# A nanobody against MqsR, side chain by side chain

The target was MqsR from Oxalobacteraceae, an mRNA interferase of the kind found in bacterial toxin–antitoxin systems.

Target sequence: MTNYITPTHDLAQMIALIKQDKYKTTKVAREGATQLGLTHDEMIAVVVDLPRVGKFYKTMESDNNPGHWMDVYHTQTQAGADVYLKLMIQNGVLIVSFKEL

The site in question comprised the N-terminal segment from T2 to H9, loop residues P66 to H68, Q90 and N91, and strand residues T59, E61, W69 and I89.

Starting nanobody: QVQLVESGGGSVQAGGSLRLSCAASGNTSGILDLGWFRQGPGKEREGVASINWSTGNTYYTDSVKGRFTISQDNAKNTIYLQMNSLKPEDTAMYFCAGRALEPGSNGYPTLKSYWGRGTQVTVSS

Here is the predicted structure of the unmutated complex.
């Protein structure tokens, strides 16, 4: 498996889009946030805090949509839980995965 | 199509330095990034360093931070990897790799990966 260490998407742009309410979440991401005990607003707060707390981990190509890439960050909730966070720009930001590491 | 050609590999004593080069040719206008991967004996291939072509932003795996420096020369369509303070665990085949935009099916633009043949780096104790 080949993981690129260069982000595909500009983080500052993604955060700006999220703050403009231009984003969507997948069911998988919402379920993962719920399993961590987070409300929707708390999940989004974690994502918006990526520039301060998050560490870019890898970019990965979608198995179902070749040529489309998703960026993975490792970050933390306010309570200190480690989070695997996958997102991309696709007509706004798509939050693809949000789960405990 | 993008072609990537590495050079600069070789053998060096621990603590030494090497500089790798990767020249890109062909249809280079769509390049998003170029970078270096390595594969040591019995190990999976891992990313080492990369650079975003348009912004110059650089990225490194943790084990090489402070020792390796990636740079670009846009006029020559070339990236370099300056490897200092080399350790035996840096021994690997080093591959240049890049991603470039191409027209996608289904109305979405896509990034295609391109790989060089690799250059060997061997660091002895």
């Amino acid at each position: 498996m080949t993981n690129y260490i260069t982000p595909t998407h500009d983080l500052a742009q993604m955060i700006a889009l999220i703050k403009q309410d231009k984003y969507k979440t997948t069911k998988v991401a919402r379920e993962g946030a719920t399993q961590l005990g987070l409300t929707h607003d708390e999940m989004i707060a974690v994502v918006v805090d990526l520039p301060r707390v998050g560490k870019f981990y890898k970019t990965m190509e979608s198995d179902n949509n070749p040529g489309h890439w998703m960026d993975v960050y490792h970050t933390q909730t306010q309570a200190g839980a480690d989070v695997y966070l996958k997102l991309m720009i696709q007509n706004g930001v798509l939050i693809v995965s949000f789960k405990e590491l | 199509q993008v072609q990537l050609v590495e050079s600069g590999g070789g053998s060096v004593q621990a603590g030494g330095s090497l500089r790798l080069s990767c020249a890109a040719s062909g249809n280079t206008s769509g390049i998003l990034d170029l970078g270096w991967f390595r594969q040591g004996p019995g190990k999976e291939r891992e990313g080492v360093a990369s650079i975003n072509w348009s912004t110059g932003n650089t990225y490194y795996t943790d084990s090489v931070k402070g020792r390796f420096t990636i740079s670009q020369d846009n006029a020559k369509n070339t990236i370099y990897l300056q490897m200092n303070s080399l350790k035996p665990e840096d021994t690997a085949m080093y591959f240049c790799a890049g991603r470039a935009l191409e027209p996608g099916s289904n109305g979405y633009p896509t990034l295609k990966s391109y790989w060089g043949r690799g250059t060997q780096v061997t660091v002895s104790s």

Both chains are numbered sequentially, without an antibody numbering scheme. All structures and binding outcomes were predictions, with no experiment behind them. Each candidate carried replacements in the nanobody and was compared with the parent sequence, the best design up to that point. The starting nanobody could not be placed confidently on the target.

## The three CDRs

The first candidate carried D33→E in CDR1 and S50→L in CDR2, which were predicted to compromise binding. One lengthened an acid and the other traded a hydroxyl for a greasy branch. Neither model was reliable enough to say why this hurt.

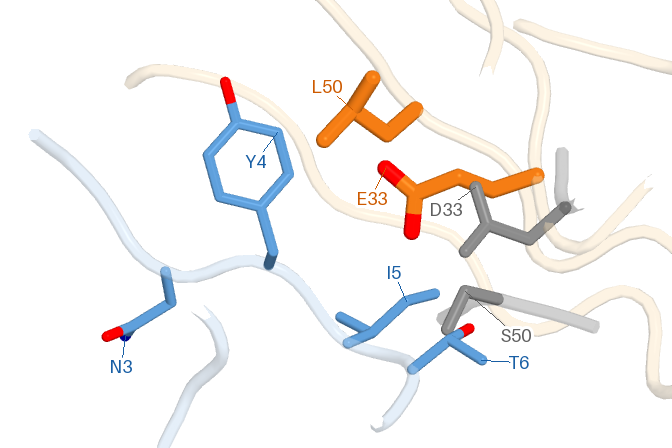
D33→E and S50→L with target N3 to T6, with old side chains gray, new ones orange and target residues blue, as in all the close-ups. These views use one predicted model apiece and draw its polar contacts as dashes; the text counts only contacts that most of the models share.

With G98→S and R99→S in CDR3, the nanobody was predicted to bind less tightly than the parent sequence. The pair removed a flexible glycine and a long cation, but the complex remained too uncertain to read.

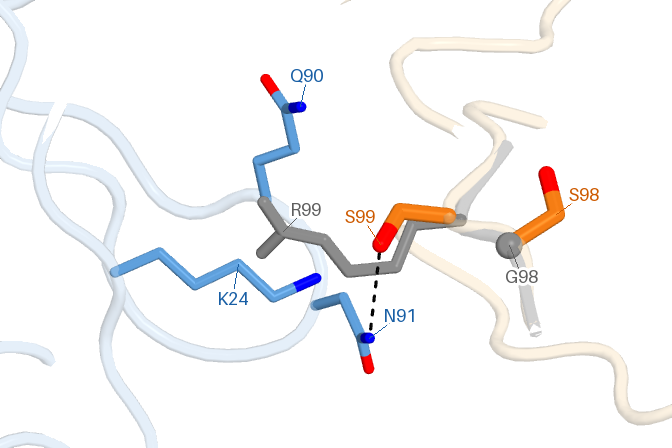
G98→S and R99→S with target K24, Q90 and N91, the old binder laid onto the new pose.

The S50→W, Y59→W candidate looked, computationally, like a worse binder. Two large indoles in CDR2 offered plenty of packing surface, yet no dependable pose emerged, and the starting sequence stayed.

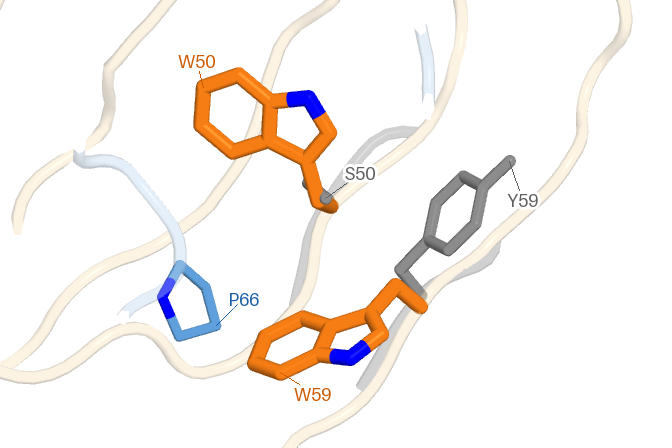
S50→W and Y59→W with target P66, the old binder laid onto the new pose.

In silico, E102→K and L111→V in CDR3 raised affinity, and both were kept. The complex could now be modelled with confidence. V111 packed on target W69, while its backbone hydrogen-bonded to that residue and to the G67 backbone. Valine's branching favors an extended chain, which may have suited this pairing. K102 made no lasting contact, although the charge reversal could have contributed indirectly.

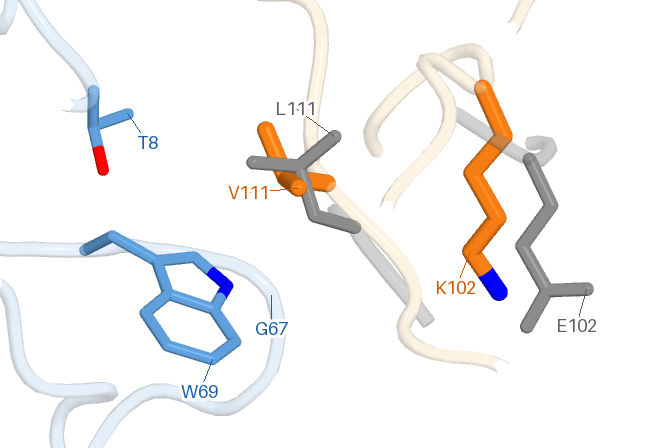
E102→K and L111→V with target T8, G67 and W69.

For L32→H in CDR1 with S113→E in CDR3, the predicted outlook was positive, and the pair was carried forward. L32 had made no stable contact, whereas histidine packed on target T8 and hydrogen-bonded to its backbone. S113 had only grazed target Y4; the longer glutamate hydrogen-bonded to it and packed on both Y4 and W69.

Binder Y108 also gained packing on target Q90. These gains apparently outweighed the nearby negative charge of target E61, the loss of A97 and W115 packing on Y4, and the loss of V111's bond to W69.

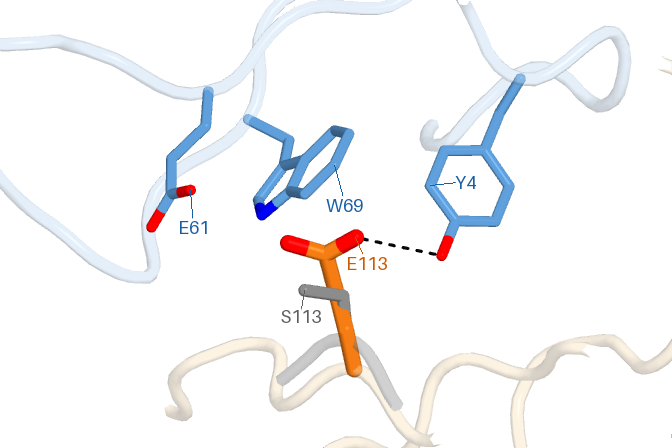
S113→E with target Y4, E61 and W69.

## Along the target's N-terminal segment

Our calculations indicated that A97→G with R99→Q strongly disfavored complex formation. A97 had only brushed target Y4, but R99 had packed on Y4 and W69 and hydrogen-bonded to T8 and the T6 backbone. Glutamine lacks arginine's reach and array of donors, a plausible reason why the model lost its defined pose, though the added glycine may also have loosened CDR3.

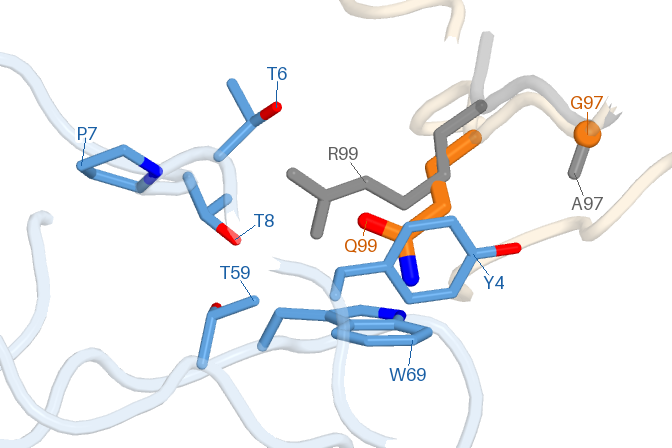
A97→G and R99→Q with target Y4, T6, T8 and W69, the variant laid onto the earlier pose.

Making D33→W and Y59→G was predicted to compromise binding severely. D33 had packed on target T6, and Y59 across I5, T6 and P7. No reliable pose survived, perhaps because tryptophan crowded the segment while glycine removed the ring that had supported it.

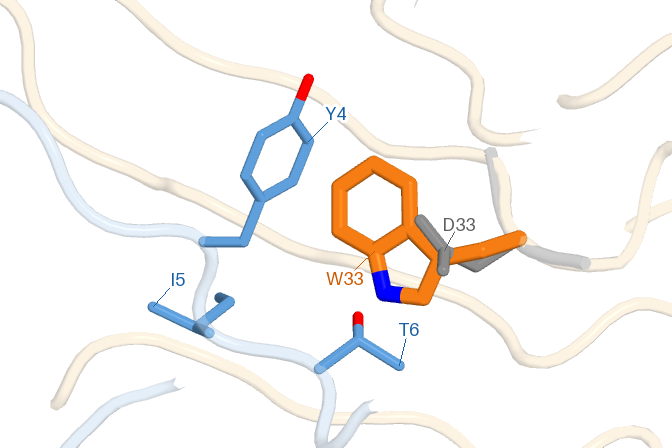
D33→W with target Y4, I5 and T6, the variant laid onto the earlier pose.

A candidate combining D33→Y, Y59→H, R99→F and N106→S was expected to bind far less tightly than the parent sequence. N106 had been free of persistent contacts, but the other three all met target T6, and phenylalanine could supply none of R99's side-chain hydrogen bonds. The placement again became uncertain.

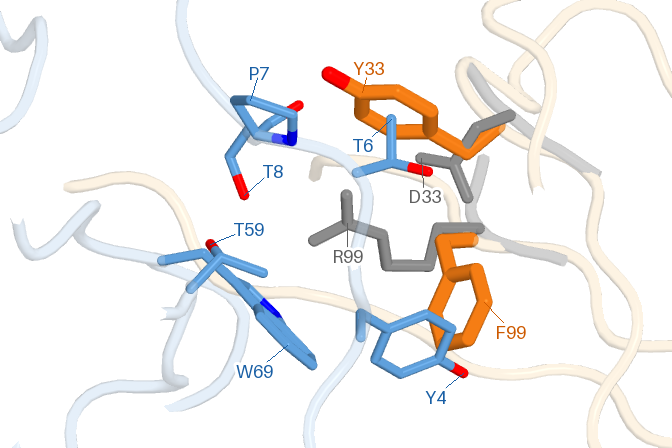
D33→Y and R99→F with target Y4, T6, T8 and W69, the variant laid onto the earlier pose.

The Y59→I, V111→Q candidate looked like a worse binder in the prediction. Isoleucine held target I5 but lost T6 and P7. Q111 kept the G67 backbone pairing and made a backbone hydrogen bond to W69, but no longer packed on it. A new bond from binder G98 to target Y4 apparently did not make up for the lost packing.

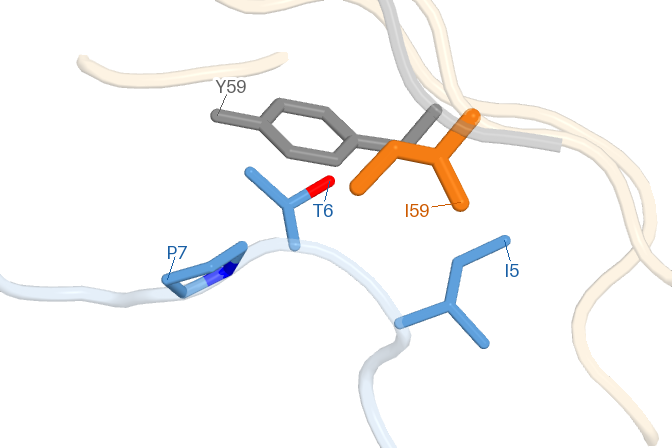
Y59→I with target I5, T6 and P7.

Y59→F with V111→A lowered the computed affinity, leaving the parent sequence in place. Phenylalanine still covered target I5 to P7, and alanine still paired with G67 and packed on W69. The contacts therefore did not explain the drop; the missing hydroxyl or the smaller side chain may have mattered.

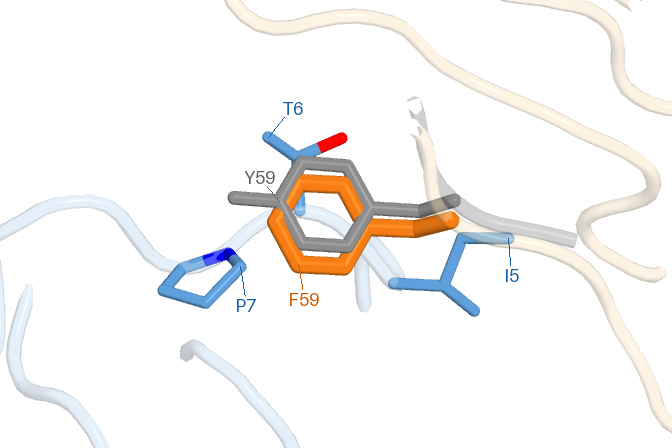
Y59→F with target I5, T6 and P7.

## The target's H68 and Q90 loops and the flanks of T6

For S50→G with Y108→N, the modelled outlook was favorable, and this became the parent sequence. Position 50 gave up a hydrogen bond to target T6 and now just skimmed I5 and T6. In CDR3, Y108 had rested on target Q90, whereas asparagine packed on and hydrogen-bonded to H68, and binder N106 settled against N91. A compact amide may have fitted these polar loops better than a ring.

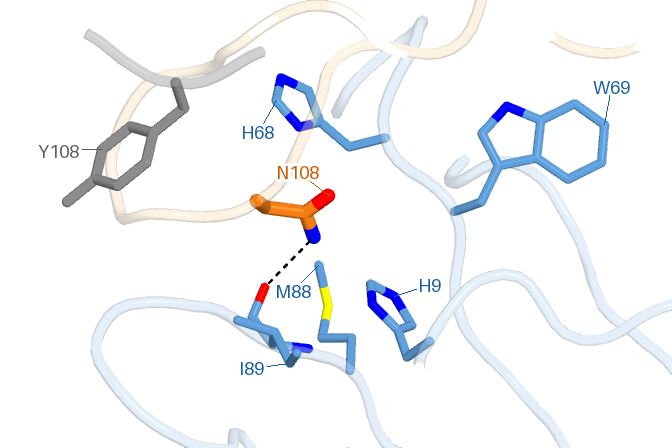
Y108→N with target H68, W69 and I89, the old binder laid onto the new pose.

Our calculations found D33→I with G50→A roughly neutral toward complex formation, and neither was kept. Isoleucine packed on target T6 as aspartate had, suggesting that the charge was dispensable, and alanine touched as lightly as glycine. The binder's framework gained contacts with target M1 and N3, but H32 lost its T8 packing and R99 its bonds to the T6 and P7 backbone.

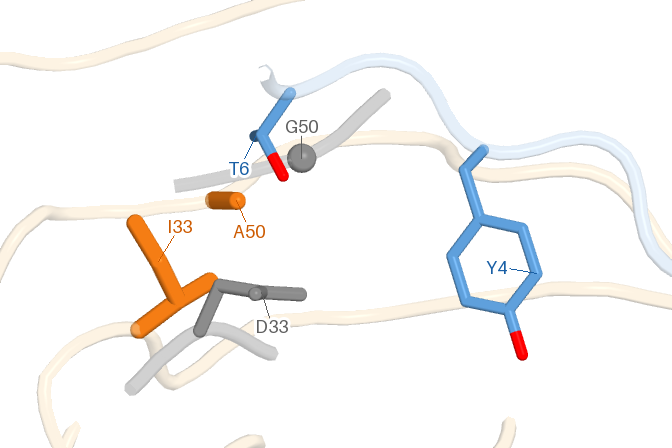
D33→I and G50→A with target Y4 and T6.

Together, D33→G, N52→F, P109→F and E113→S were expected to weaken binding greatly. F52 extended a glancing contact with target T6 to packing on T6, P7, H9 and D10, and F109 added T8 and W69 to proline's H9 contact. However, G33 left T6, S113 kept the Y4 hydrogen bond without packing on Y4 or W69, and binder N106 lost N91. The added aromatic surface seemed a poor exchange for the established fit.

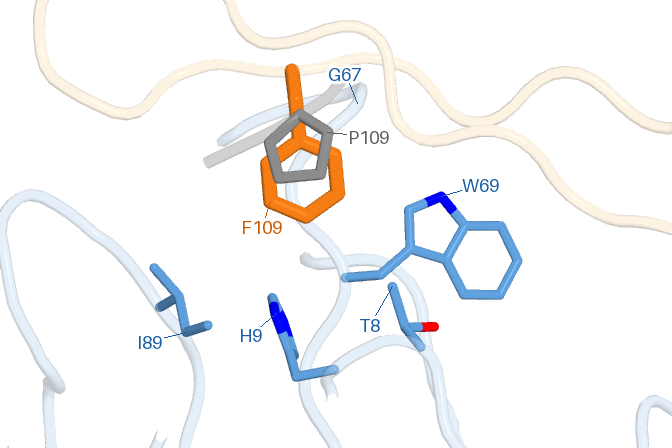
P109→F with target T8, H9, W69 and I89.

With A100→T and N108→G, the nanobody was predicted to bind more tightly, and both replacements were retained. Position 100 had no lasting target contact before or after. Glycine surrendered the hydrogen bond and packing with target H68, only brushing it and I89 to N91. Binder N106 lost its N91 packing, but G107 formed a backbone pairing with that residue, possibly helped by the more flexible loop.

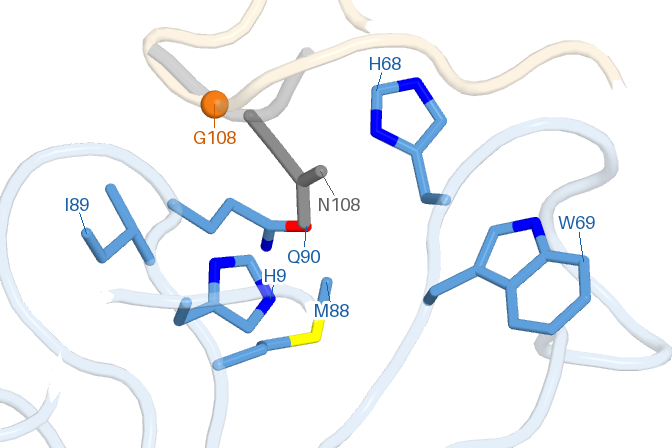
N108→G with target H68, I89 and Q90.

The R99→Q, G108→R candidate looked like a far worse binder in the model, which no longer gave a trustworthy pose. R99 had been packing on target Y4, T8 and W69 and hydrogen-bonding along T6 to T8. Losing that network was a likely cause, although arginine may also have been too bulky where G108 had sat.

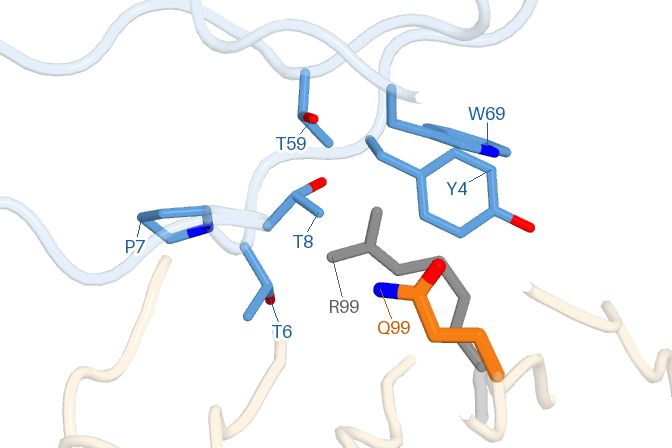
R99→Q with target Y4, T6 to T8 and W69, the variant laid onto the earlier pose.

In silico, L101→F with N106→Q lowered affinity. F101 packed on target T8, which leucine had scarcely reached. Q106 kept the Q90 packing and added hydrogen bonds to target N65, Q90 and N91. Yet binder H32 lost its hold on T8 and G107 its N91 pairing, so the new contacts may simply have displaced better ones.

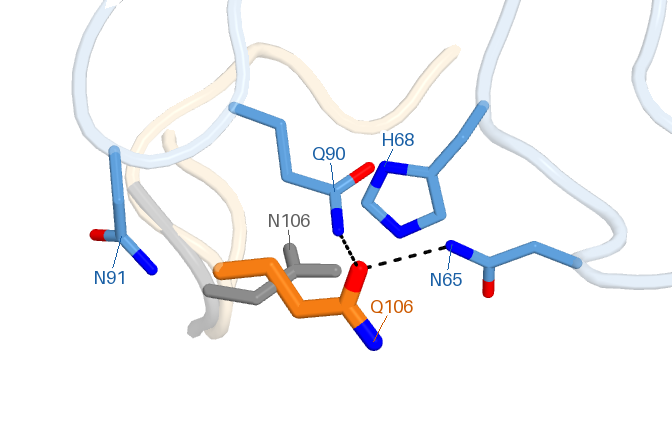
N106→Q with target N65, Q90 and N91.

For D33→E, L101→Y, N106→L and G107→D, the predicted outlook was strongly negative. E33 reached target Y4 as well as T6, but Y101 lost the light touch on T8, and R99 its bond to P7. L106 left Q90 and only grazed N91, while D107 lost glycine's backbone pairing with N91. Glycine may have allowed a conformation that aspartate did not.

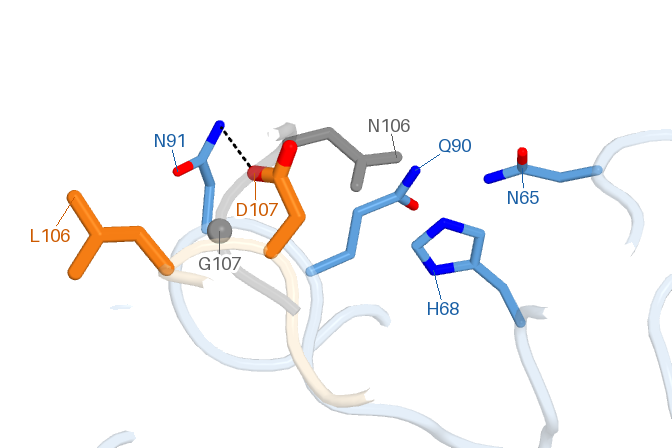
N106→L and G107→D with target H68, Q90 and N91.

Our calculations indicated that D33→Y with Y59→L strongly disfavored the complex, so the parent sequence stood. Y33 added target Y4 to its T6 contact, and L59 kept I5 and T6 but exchanged P7 for F56. Despite CDR3 gains at H68 and N91, binder H32 lost its T8 packing and R99 its T6 backbone bond, suggesting that the N-terminal segment sat less well.

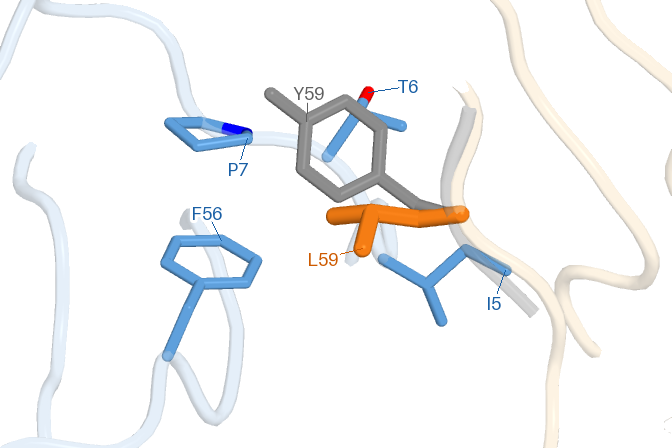
Y59→L with target I5, T6, P7 and F56.

Introducing T28→I, P103→V, G108→N and T110→N was predicted to improve binding, and all four were kept. Positions 28 and 103 made no steady target contact in either form. N108 turned glycine's light touches into packing on target Q90 and hydrogen bonds to the N91 side chain and backbone. N110 packed on G67, which threonine had only skimmed.

Binder A97 regained Y4, while G107 lost its N91 pairing and P109 its H9 packing. Asparagine had met H68 on its earlier appearance at 108, so its role seemed to depend on the surrounding loop.

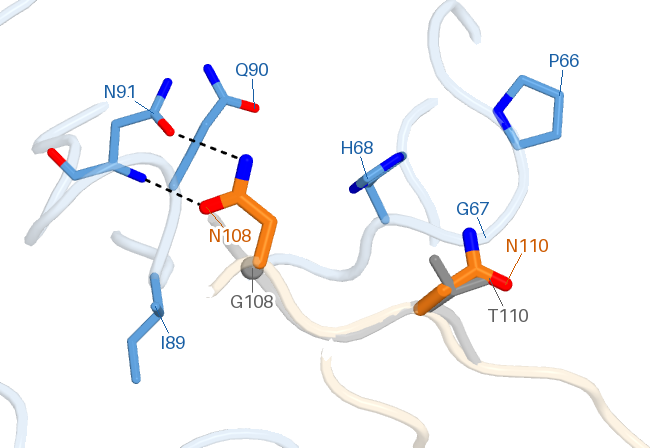
G108→N and T110→N with target G67, H68, Q90 and N91.

## The assembled interface

That last candidate was the best overall, with a confidently modelled interface and far better predicted binding than the start.

Final nanobody: QVQLVESGGGSVQAGGSLRLSCAASGNISGIHDLGWFRQGPGKEREGVAGINWSTGNTYYTDSVKGRFTISQDNAKNTIYLQMNSLKPEDTAMYFCAGRTLKVGSNGNPNVKEYWGRGTQVTVSS

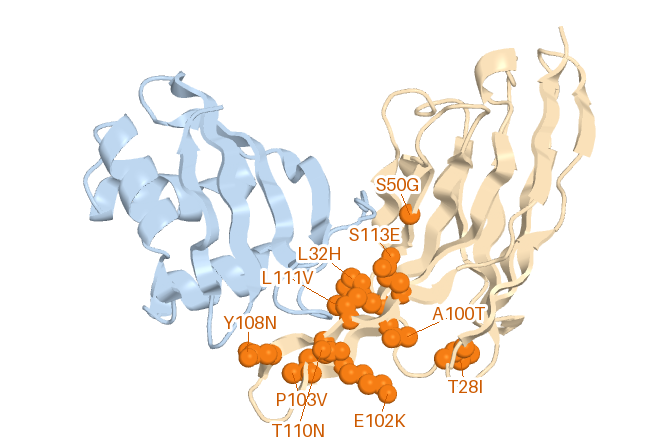
The final complex, with the target pale blue, the binder pale orange and side chains that differ from the start as orange spheres.

Because replacements always came in groups, the preferences at single positions remain inferences. Above all, the predictions favored a binder that held the target's N-terminal segment together with W69. Binder R99 joined the two, packing on Y4 and W69 while hydrogen-bonding to T6 and T8. Around it, the models favored histidine at 32 for T8, a modest side chain at 33 for T6, tyrosine at 59 across I5 to P7, and glycine or alanine at 50. A97 and framework F37 and W115 completed the packing on target T2 and Y4.

Further along CDR3, the predictions favored valine at 111, lying on target W69 with its backbone paired to G67, and glutamate at 113 against Y4 and W69, despite nearby E61. The target's loops suited compact residues: asparagine or glycine at 108 by Q90 and N91, proline at 109 on I89, and asparagine at 110 on G67.

The changes to avoid were replacing R99 or Y59, putting an aromatic residue at 33, and adding contacts at the expense of those already holding T6 to T8. Every candidate that replaced R99 or Y59 or put a ring at 33 was predicted to bind less well, and a richer set of contacts was no guarantee of a better design.